Editing a nanobody against a DUF3768 domain-containing protein

The target is a DUF3768 domain-containing protein, or possibly one domain of it: MTEDEKKARIAELNDELRTHRSQRNGKIIVTGALIEDIHDGARMARILDAIRDFSDFNEDNDPHGEHDYGRVTVDGEEFMFKFDYYALNEEHLSEHPEDPNATIRVMSVLYASDY

The binder starts as this nanobody of 123 residues: EVQLVESGGGLVQPGGSLTLSCAASGFTLEYAGMAWYRQAPGKKRELVAGILSDGSTDYMDSVKGRFTISRDNAKNSVYLQMNSLRAEDTAVYYCATNPLNLDSDDEDDYTLWGQGTLVTVSS

In silico complex, binder last:
């Protein structure tokens, strides 16, 4: 697999988790100050729907084509998602982010101001 | 408007059947954890059935084999098919959402609730 093919595969796997089409070896978590607001289920649902619908990847925000970061605006506030890749034991980073069988893929959701 | 609306409750004789519906608007139900809860007069609210986005389900012991939770993603709706109804099934039934799709029986993890629909089982 070429480096370009690996990047495309990573983007596909990240998109599958972000759009809720697959959660195999994947997790979506809330971090930072947003943890204090997770009890507002209606607002959390709007935030997660906006992140699912995000498609504005370009060479400024996604120069490597991995779809591993983005920002959304919901109710006048800015949120972001980002991806991290762990080995199955979760004690170190995955050496194979393109391989869902070797990787626990984590998408974090947080206020953009916390980044 | 983000909301859940239950329907399908009513009066039914013991041994009868009802189908409860829960329609979501303003968000995509398919990717959330969903549950049915019920509250009988004078009792605490209790988890009846749950369904995760991967289709896995769980039921309280007293309804296993009689109730079936299901999802229709095209209609953005969840259902509870209730068969062989008994007097002890009389309650207000609520549907509830866990937006992070957590595998949880903790009521506090269900952060969006419908208004409830009354089921009365009486001869």
């Amino acid at each position: 697999m070429t480096e370009d093919e690996k990047k495309a595969r990573i983007a596909e796997l990240n998109d599958e988790l972000r759009t809720h089409r697959s959660q195999r070896n994947g997790k979506i978590i809330v971090t930072g100050a947003l943890i204090e607001d997770i009890h507002d289920g209606a607002r959390m649902a709007r935030i997660l729907d906006a992140i699912r619908d995000f498609s504005d990847f370009n060479e400024d925000n996604d120069p490597h084509g991995e779809h591993d970061y983005g920002r959304v605006t919901v109710d006048g506030e800015e949120f972001m998602f980002k991806f991290d890749y762990y080995a199955l034991n979760e004690e170190h980073l995955s050496e194979h982010p393109e391989d869902p069988n070797a990787t626990i893929r984590v998408m974090s959701v947080l206020y953009a101001s916390d980044y | 408007e983000v909301q859940l609306v239950e329907s399908g409750g009513g009066l039914v004789q013991p041994g009868g059947s009802l189908t409860l519906s829960c329609a979501a608007s303003g968000f995509t139900l398919e990717y959330a954890g969903m549950a049915w809860y019920r509250q009988a007069p004078g009792k605490k609210r209790e988890l009846v059935a749950g369904i995760l986005s991967d289709g896995s389900t769980d039921y309280m012991d007293s309804v296993k084999g009689r109730f079936t939770i299901s999802r229709d993603n095209a209609k953005n709706s969840v259902y509870l098919q209730m068969n062989s109804l008994r007097a002890e099934d009389t309650a207000v039934y609520y549907c509830a959402t866990n937006p992070l799709n957590l595998d949880s029986d903790d009521e506090d993890d269900y952060t969006l609730w419908g208004q409830g629909t009354l089921v009365t089982v009486s001869s």

Residues are numbered sequentially along each chain, without an antibody scheme. Every structure and binding effect here is computed, and none is measured.

The starting site is largely helical. From the binder's CDR1 loop, Phe27 rests on target Ala45, Thr28 makes a backbone hydrogen bond to target Asp49, and Tyr31 lies against target His20 and Arg52. In CDR3, Leu100 meets target Leu48, while Thr111 touches target His39 and shares a backbone-to-backbone hydrogen bond with target Gly41. The framework's Val2 sits against target Ala42 and Arg46. Each design below is made from, and compared with, the best so far, called the incumbent.

What happens when CDR3 takes two edits, aspartate 103 to valine and threonine 111 to leucine? The predicted effect is negative. Binder Asp103 has no stable contact to lose, whereas Thr111 meets target His39 and Gly41. The model cannot place the edited binder reliably, and neither edit can be blamed alone.

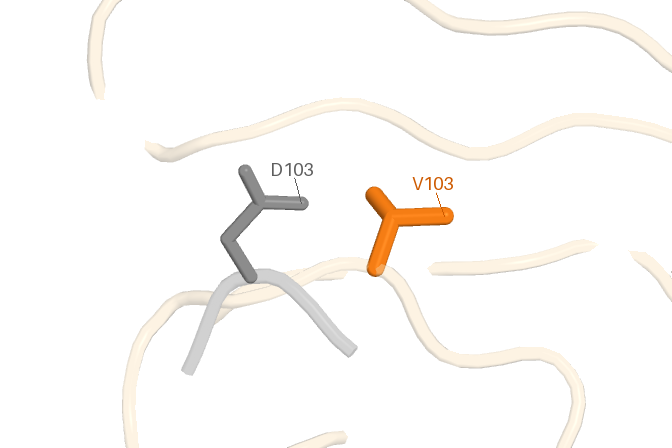
Aspartate 103 to valine, overlaid on the earlier pose, with the old side chain gray and the new one orange; target residues, blue in these close-ups, are too distant to appear. In every panel, a dashed line is a polar contact in that particular model; the text counts only contacts that most of the models share.

How does asparagine 101 to glutamine, in CDR3, fare? This design is less likely to bind, by the model. Binder Asn101 only grazes target Gln23. Glutamine carries the same amide one carbon farther out, but its pose is uncertain, and so faint a contact does not explain the loss.

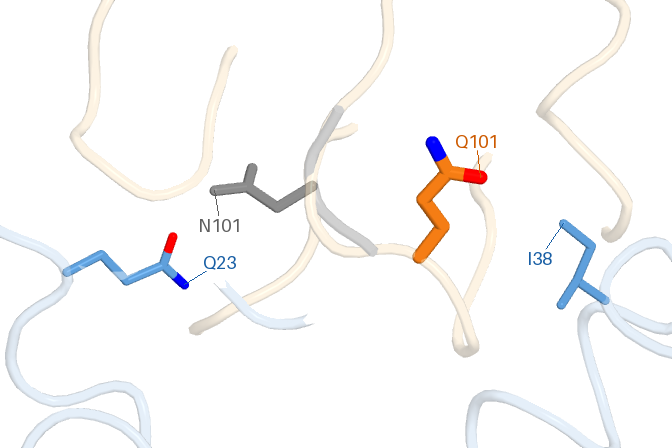
Asparagine 101 to glutamine, overlaid on the earlier pose, with target Gln23 and Ile38.

What about proline 99 to methionine, in the same loop? The edit is predicted to be deleterious. Binder Pro99 brushes target Gly41, Ala45 and Leu48, and no dependable pose emerges with methionine. Proline's ring restricts the backbone, so a flexible replacement may cost the loop its shape.

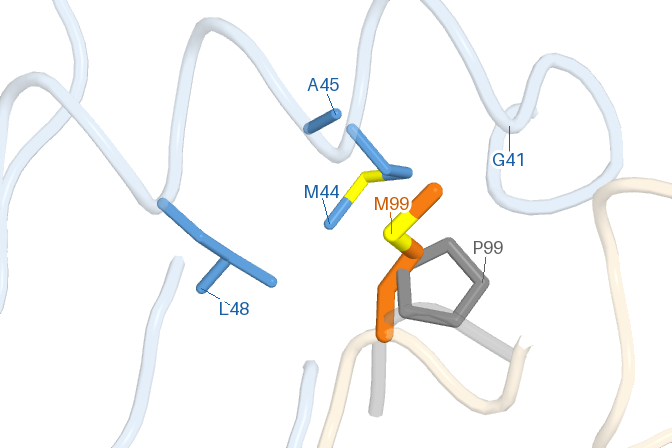
Proline 99 to methionine, with target Gly41, Met44, Ala45 and Leu48.

What comes of pairing aspartate 58 to lysine, in CDR2, with aspartate 103 to valine, in CDR3? The predicted effect is negative, and the starting design remains the incumbent. Neither aspartate holds a steady contact with the target, and the new complex is unresolved. The pair makes the binder's net charge more positive, but the contacts offer no explanation.

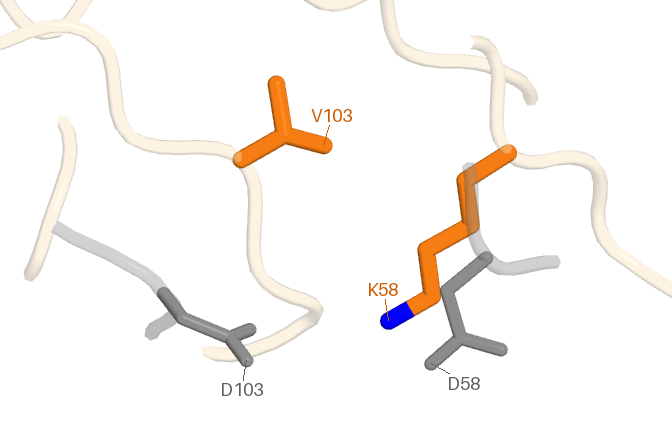
Aspartate 58 to lysine and aspartate 103 to valine, with no target residue near enough to draw.

What does serine 53 to asparagine do in CDR2? It is predicted to be beneficial, and this design becomes the incumbent. Where binder Ser53 has no lasting contact, Asn53 hydrogen bonds to the backbone of target His20. The neighboring target residue, Arg21, also joins in: binder Tyr31 leans on it, Pro99 makes a backbone hydrogen bond to it, and Asn101 bonds to its backbone. The longer polar side chain may help all three binder loops settle around this stretch.

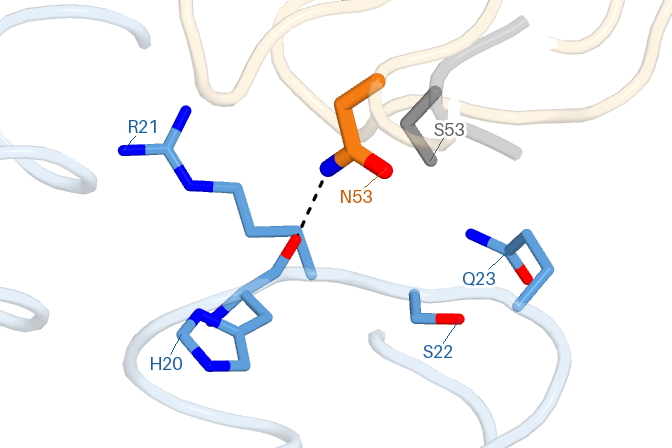
Serine 53 to asparagine, with target His20, Arg21, Ser22 and Gln23.

And aspartate 54 to tryptophan, next door in CDR2? By the model, the design is far less likely to bind. Binder Asp54 lightly touches target Arg24, and the tryptophan version finds no convincing pose. Trading a small negative side chain for a bulky neutral one beside an arginine plausibly removes an attraction and adds crowding.

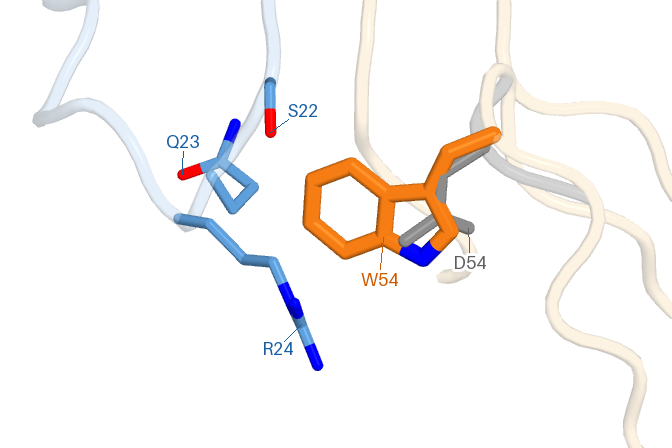
Aspartate 54 to tryptophan, overlaid on the earlier pose, with target Ser22, Gln23 and Arg24.

How does threonine 111 to leucine, in CDR3, do as a single edit? The predicted effect is positive, and Leu111 joins Asn53 in the incumbent. Binder position 111 gives up target His39 and the backbone bond with Gly41 to lie against Met44, a natural nonpolar partner for leucine. Binder Pro99 gains contact with target Ala45, while Thr28 loses a hydrogen bond to target Arg52. The added nonpolar contact seems to outweigh the lost bonds. The first design also carries this edit, but with Val103 and without Asn53, so context appears to matter.

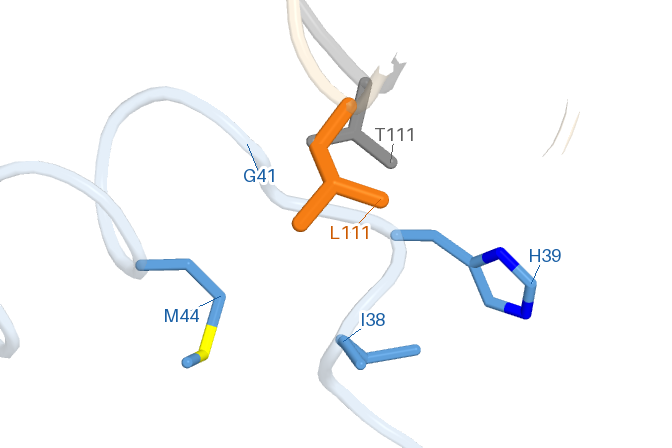
Threonine 111 to leucine, with target Ile38, His39, Gly41 and Met44.

What follows from leucine 102 to proline, in CDR3? The edit is predicted to be strongly deleterious. Binder Leu102 rests against target Gln23, and with proline the model has no trustworthy placement. Proline shortens the side chain's reach and removes a backbone NH, either of which could disturb this part of the loop.

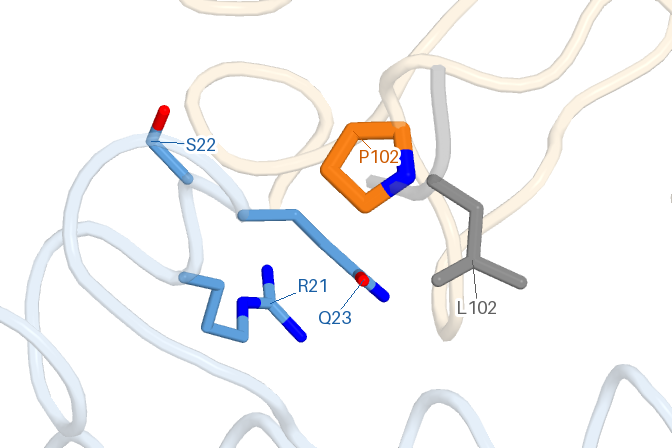
Leucine 102 to proline, with target Arg21, Ser22 and Gln23.

How does CDR3 respond to proline 99 to isoleucine? The predicted effect is large and negative. In the incumbent, Pro99 makes a backbone hydrogen bond to target Arg21 and sits on target Ala45, while the edited binder cannot be positioned with confidence. Isoleucine and methionine are both nonpolar, which suggests that proline's shape matters more here than greasiness.

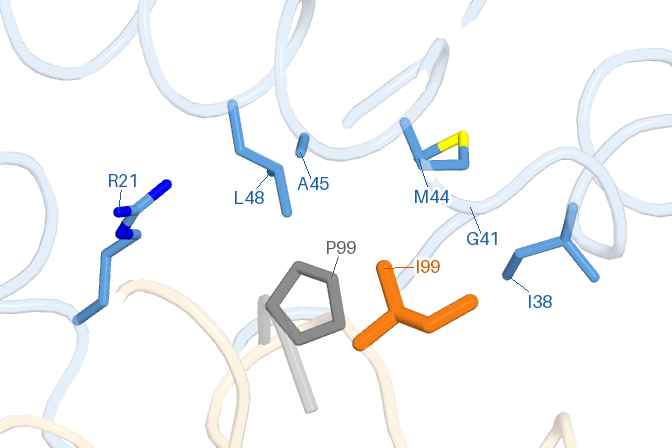
Proline 99 to isoleucine, with target Arg21, Ile38, Gly41, Met44, Ala45 and Leu48.

What of leucine 111 to phenylalanine, near the end of CDR3? The model makes this design less likely to bind. Binder Phe111 meets target Ile38 instead of Met44 and recovers the backbone bond with target Gly41, while binder Pro99 loses target Ala45. Threonine and phenylalanine both make that bond and both trail leucine, so the contacts with target Met44 and Ala45 may be worth more.

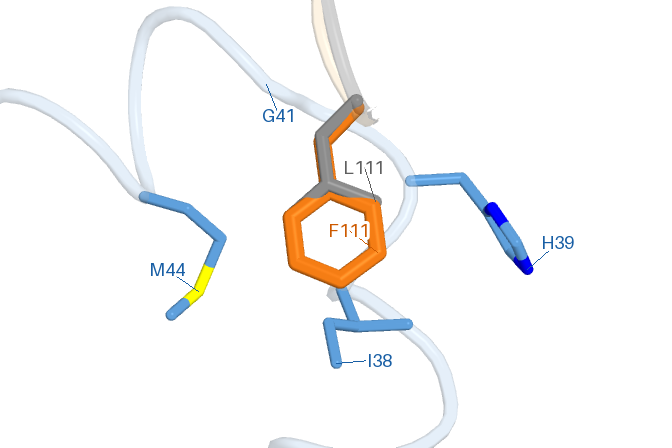
Leucine 111 to phenylalanine, with target Ile38, His39, Gly41 and Met44.

What does asparagine 101 to histidine do in CDR3? It leaves the design much less likely to bind, by the model. Binder Asn101 now lies against target Arg21 and hydrogen bonds to its backbone, and histidine yields no reliable pose. Histidine can form hydrogen bonds, as can the glutamine tried earlier, so asparagine's compact size may be what suits this position.

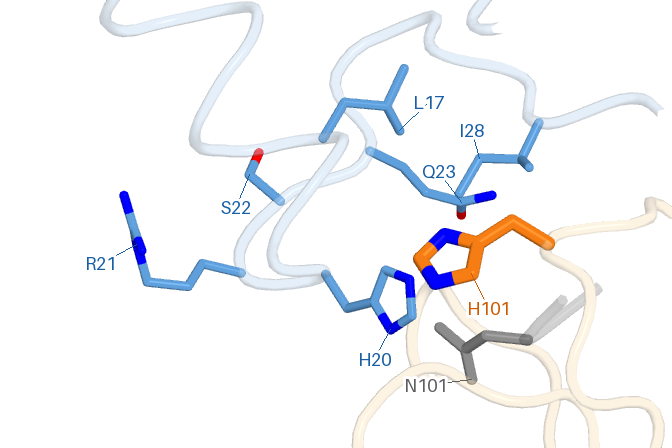
Asparagine 101 to histidine, with target Leu17, His20, Arg21, Ser22, Gln23 and Ile28.

How do leucine 102 to valine and leucine 112 to phenylalanine fare together in CDR3? The pair is predicted to be strongly deleterious. Beforehand, binder Leu102 contacts target Gln23, and Leu112 skims target Gly41 and Ala42. Afterward the pose is uncertain. Valine may be too short or phenylalanine too bulky, but this design cannot separate the two.

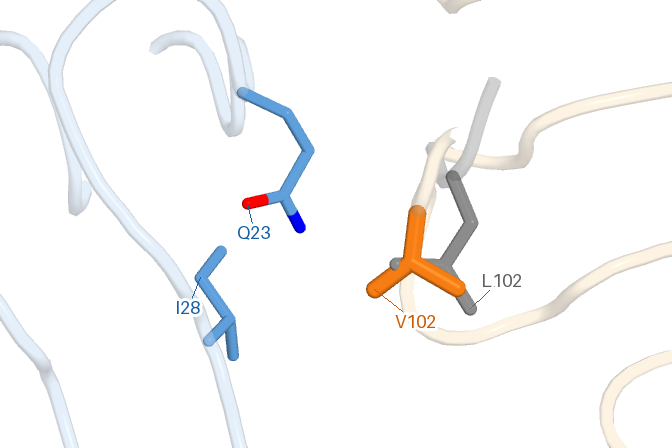
Leucine 102 to valine, with target Gln23 and Ile28.

What happens in CDR1 with threonine 28 to isoleucine? The predicted effect is negative. Binder Thr28 makes a backbone hydrogen bond to target Asp49, whereas Ile28 keeps no stable contact, and binder Pro99 also slips off target Ala45. Although the lost bond involves backbone, a small hydroxyl-bearing side chain probably suits this charged stretch of helix better than a hydrocarbon does.

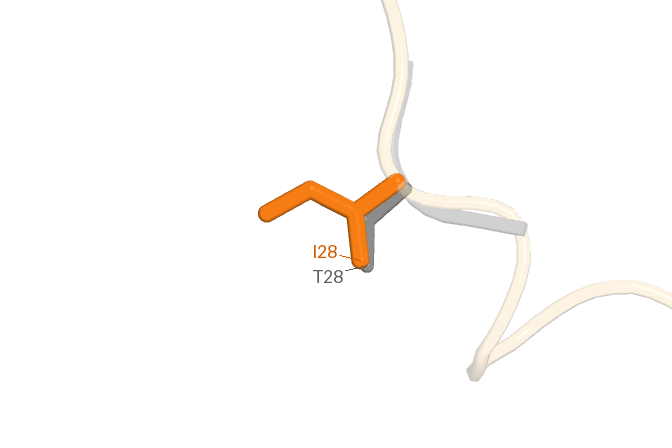
Threonine 28 to isoleucine, with the old binder overlaid on the new pose and no target residue near enough to draw.

And leucine 111 to glycine, in CDR3? By the model, this design is far less likely to bind. Glycine removes the side chain that meets target Met44, and the binder has no well-defined placement. Lost nonpolar contact and a floppier backbone could both contribute.

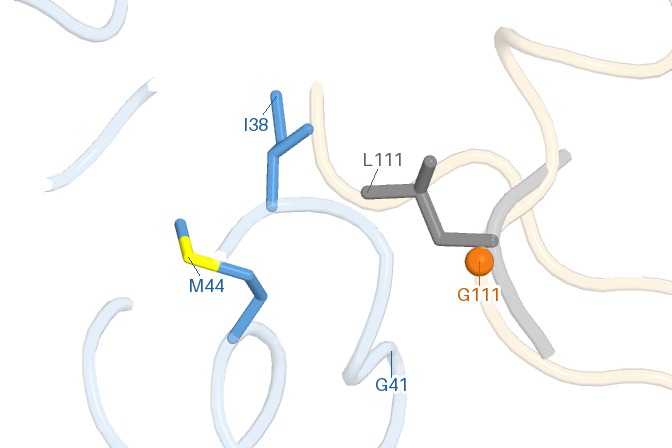
Leucine 111 to glycine, overlaid on the earlier pose, with target Ile38, Gly41 and Met44.

What if CDR3 combines proline 99 to isoleucine with leucine 111 to proline? The predicted effect is strongly negative. Binder Ile99 keeps the backbone bond to target Arg21 and the contact with Ala45, and even adds target Leu48. Binder Pro111 touches target His39 and Gly41 in place of Met44. Losing the methionine contact may hurt, but the isoleucine edit already does very poorly alone, so additional contacts are no guarantee of a better design.

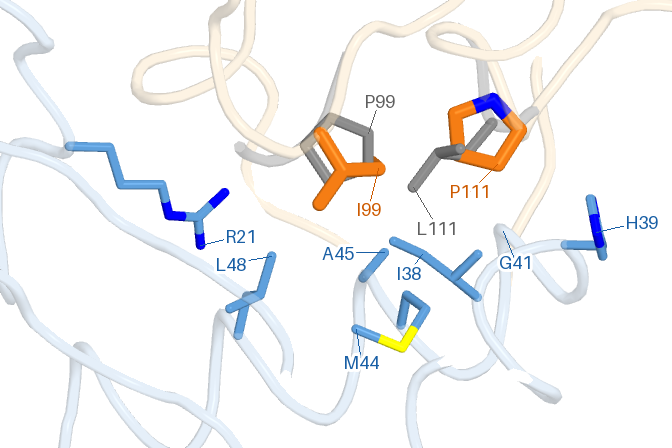
Proline 99 to isoleucine and leucine 111 to proline, with target Arg21, Ile38, His39, Gly41, Met44, Ala45 and Leu48.

What comes of asparagine 53 to serine, in CDR2, together with serine 104 to isoleucine, in CDR3? The pair is predicted to be beneficial, and both edits pass into the incumbent. The restored binder Ser53 now bonds to the backbone of target His20, just as Asn53 does, so that bond does not require asparagine. Binder position 104 has no steady target contact before or after, while Thr28 regains its hydrogen bond to target Arg52. An indirect effect on loop shape is possible, but neither edit can take the credit alone.

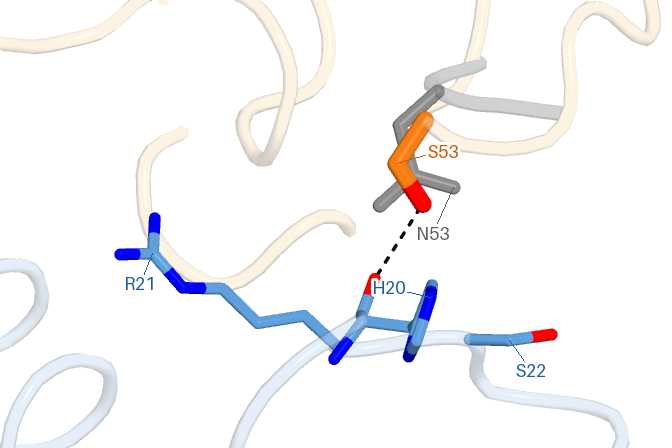
Asparagine 53 to serine, with target His20, Arg21 and Ser22.

How does leucine 102 to proline fare in this incumbent's CDR3? It is predicted to be strongly deleterious, and the incumbent stays. Binder Leu102 still lies against target Gln23, and proline again leaves the pose unresolved. The same outcome in two backgrounds suggests that proline is a poor fit for the position itself.

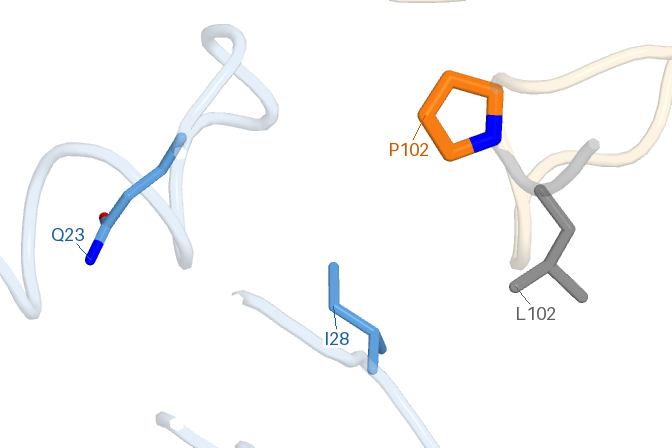
Leucine 102 to proline, with target Gln23 and Ile28.

The best design overall is the one that pairs the restored Ser53 with Ile104 and Leu111: EVQLVESGGGLVQPGGSLTLSCAASGFTLEYAGMAWYRQAPGKKRELVAGILSDGSTDYMDSVKGRFTISRDNAKNSVYLQMNSLRAEDTAVYYCATNPLNLDIDDEDDYLLWGQGTLVTVSS

It differs from the start only by serine 104 to isoleucine and threonine 111 to leucine. By the model it is far more likely to bind than the starting nanobody, although confidence in its predicted interface is moderate.

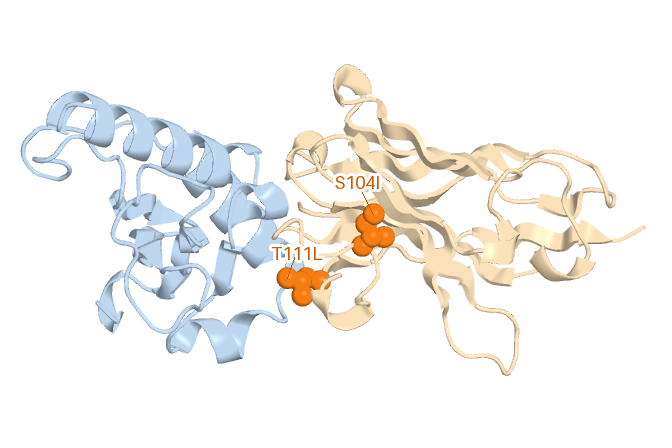
The whole final complex, with the target pale blue, the binder pale orange and the side chains that differ from the start as orange spheres.

Against this target, the predictions favor nonpolar contact along the helical face. Binder Leu111 meets target Met44, Pro99 and Phe27 meet target Ala45, and Leu100 meets target Leu48 and the nearby strand's Val30. Binder Val2 adds target Ala42 and Arg46, and Leu112 adds target Gly41. Of the residues tried, leucine is preferred at binder position 111 and proline at 99.

They also favor compact polar side chains around that patch. Binder Ser53 and Asn101 bond to the backbones of target His20 and Arg21, respectively, Asp54 forms a salt bridge with target Arg24, and Thr28 engages target Asp49 and Arg52. Among these, binder Tyr31 lies against target Arg21 and Arg52, and Leu102 against target Gln23, which also takes a backbone hydrogen bond from Leu100. Binder positions 2, 27, 31 and 100 are never edited, so their preferences are untested.

In the binder, the predictions disfavor tryptophan at 54, isoleucine at 28, methionine or isoleucine at 99, the larger glutamine or histidine at 101, proline at 102, and glycine or, less severely, phenylalanine at 111.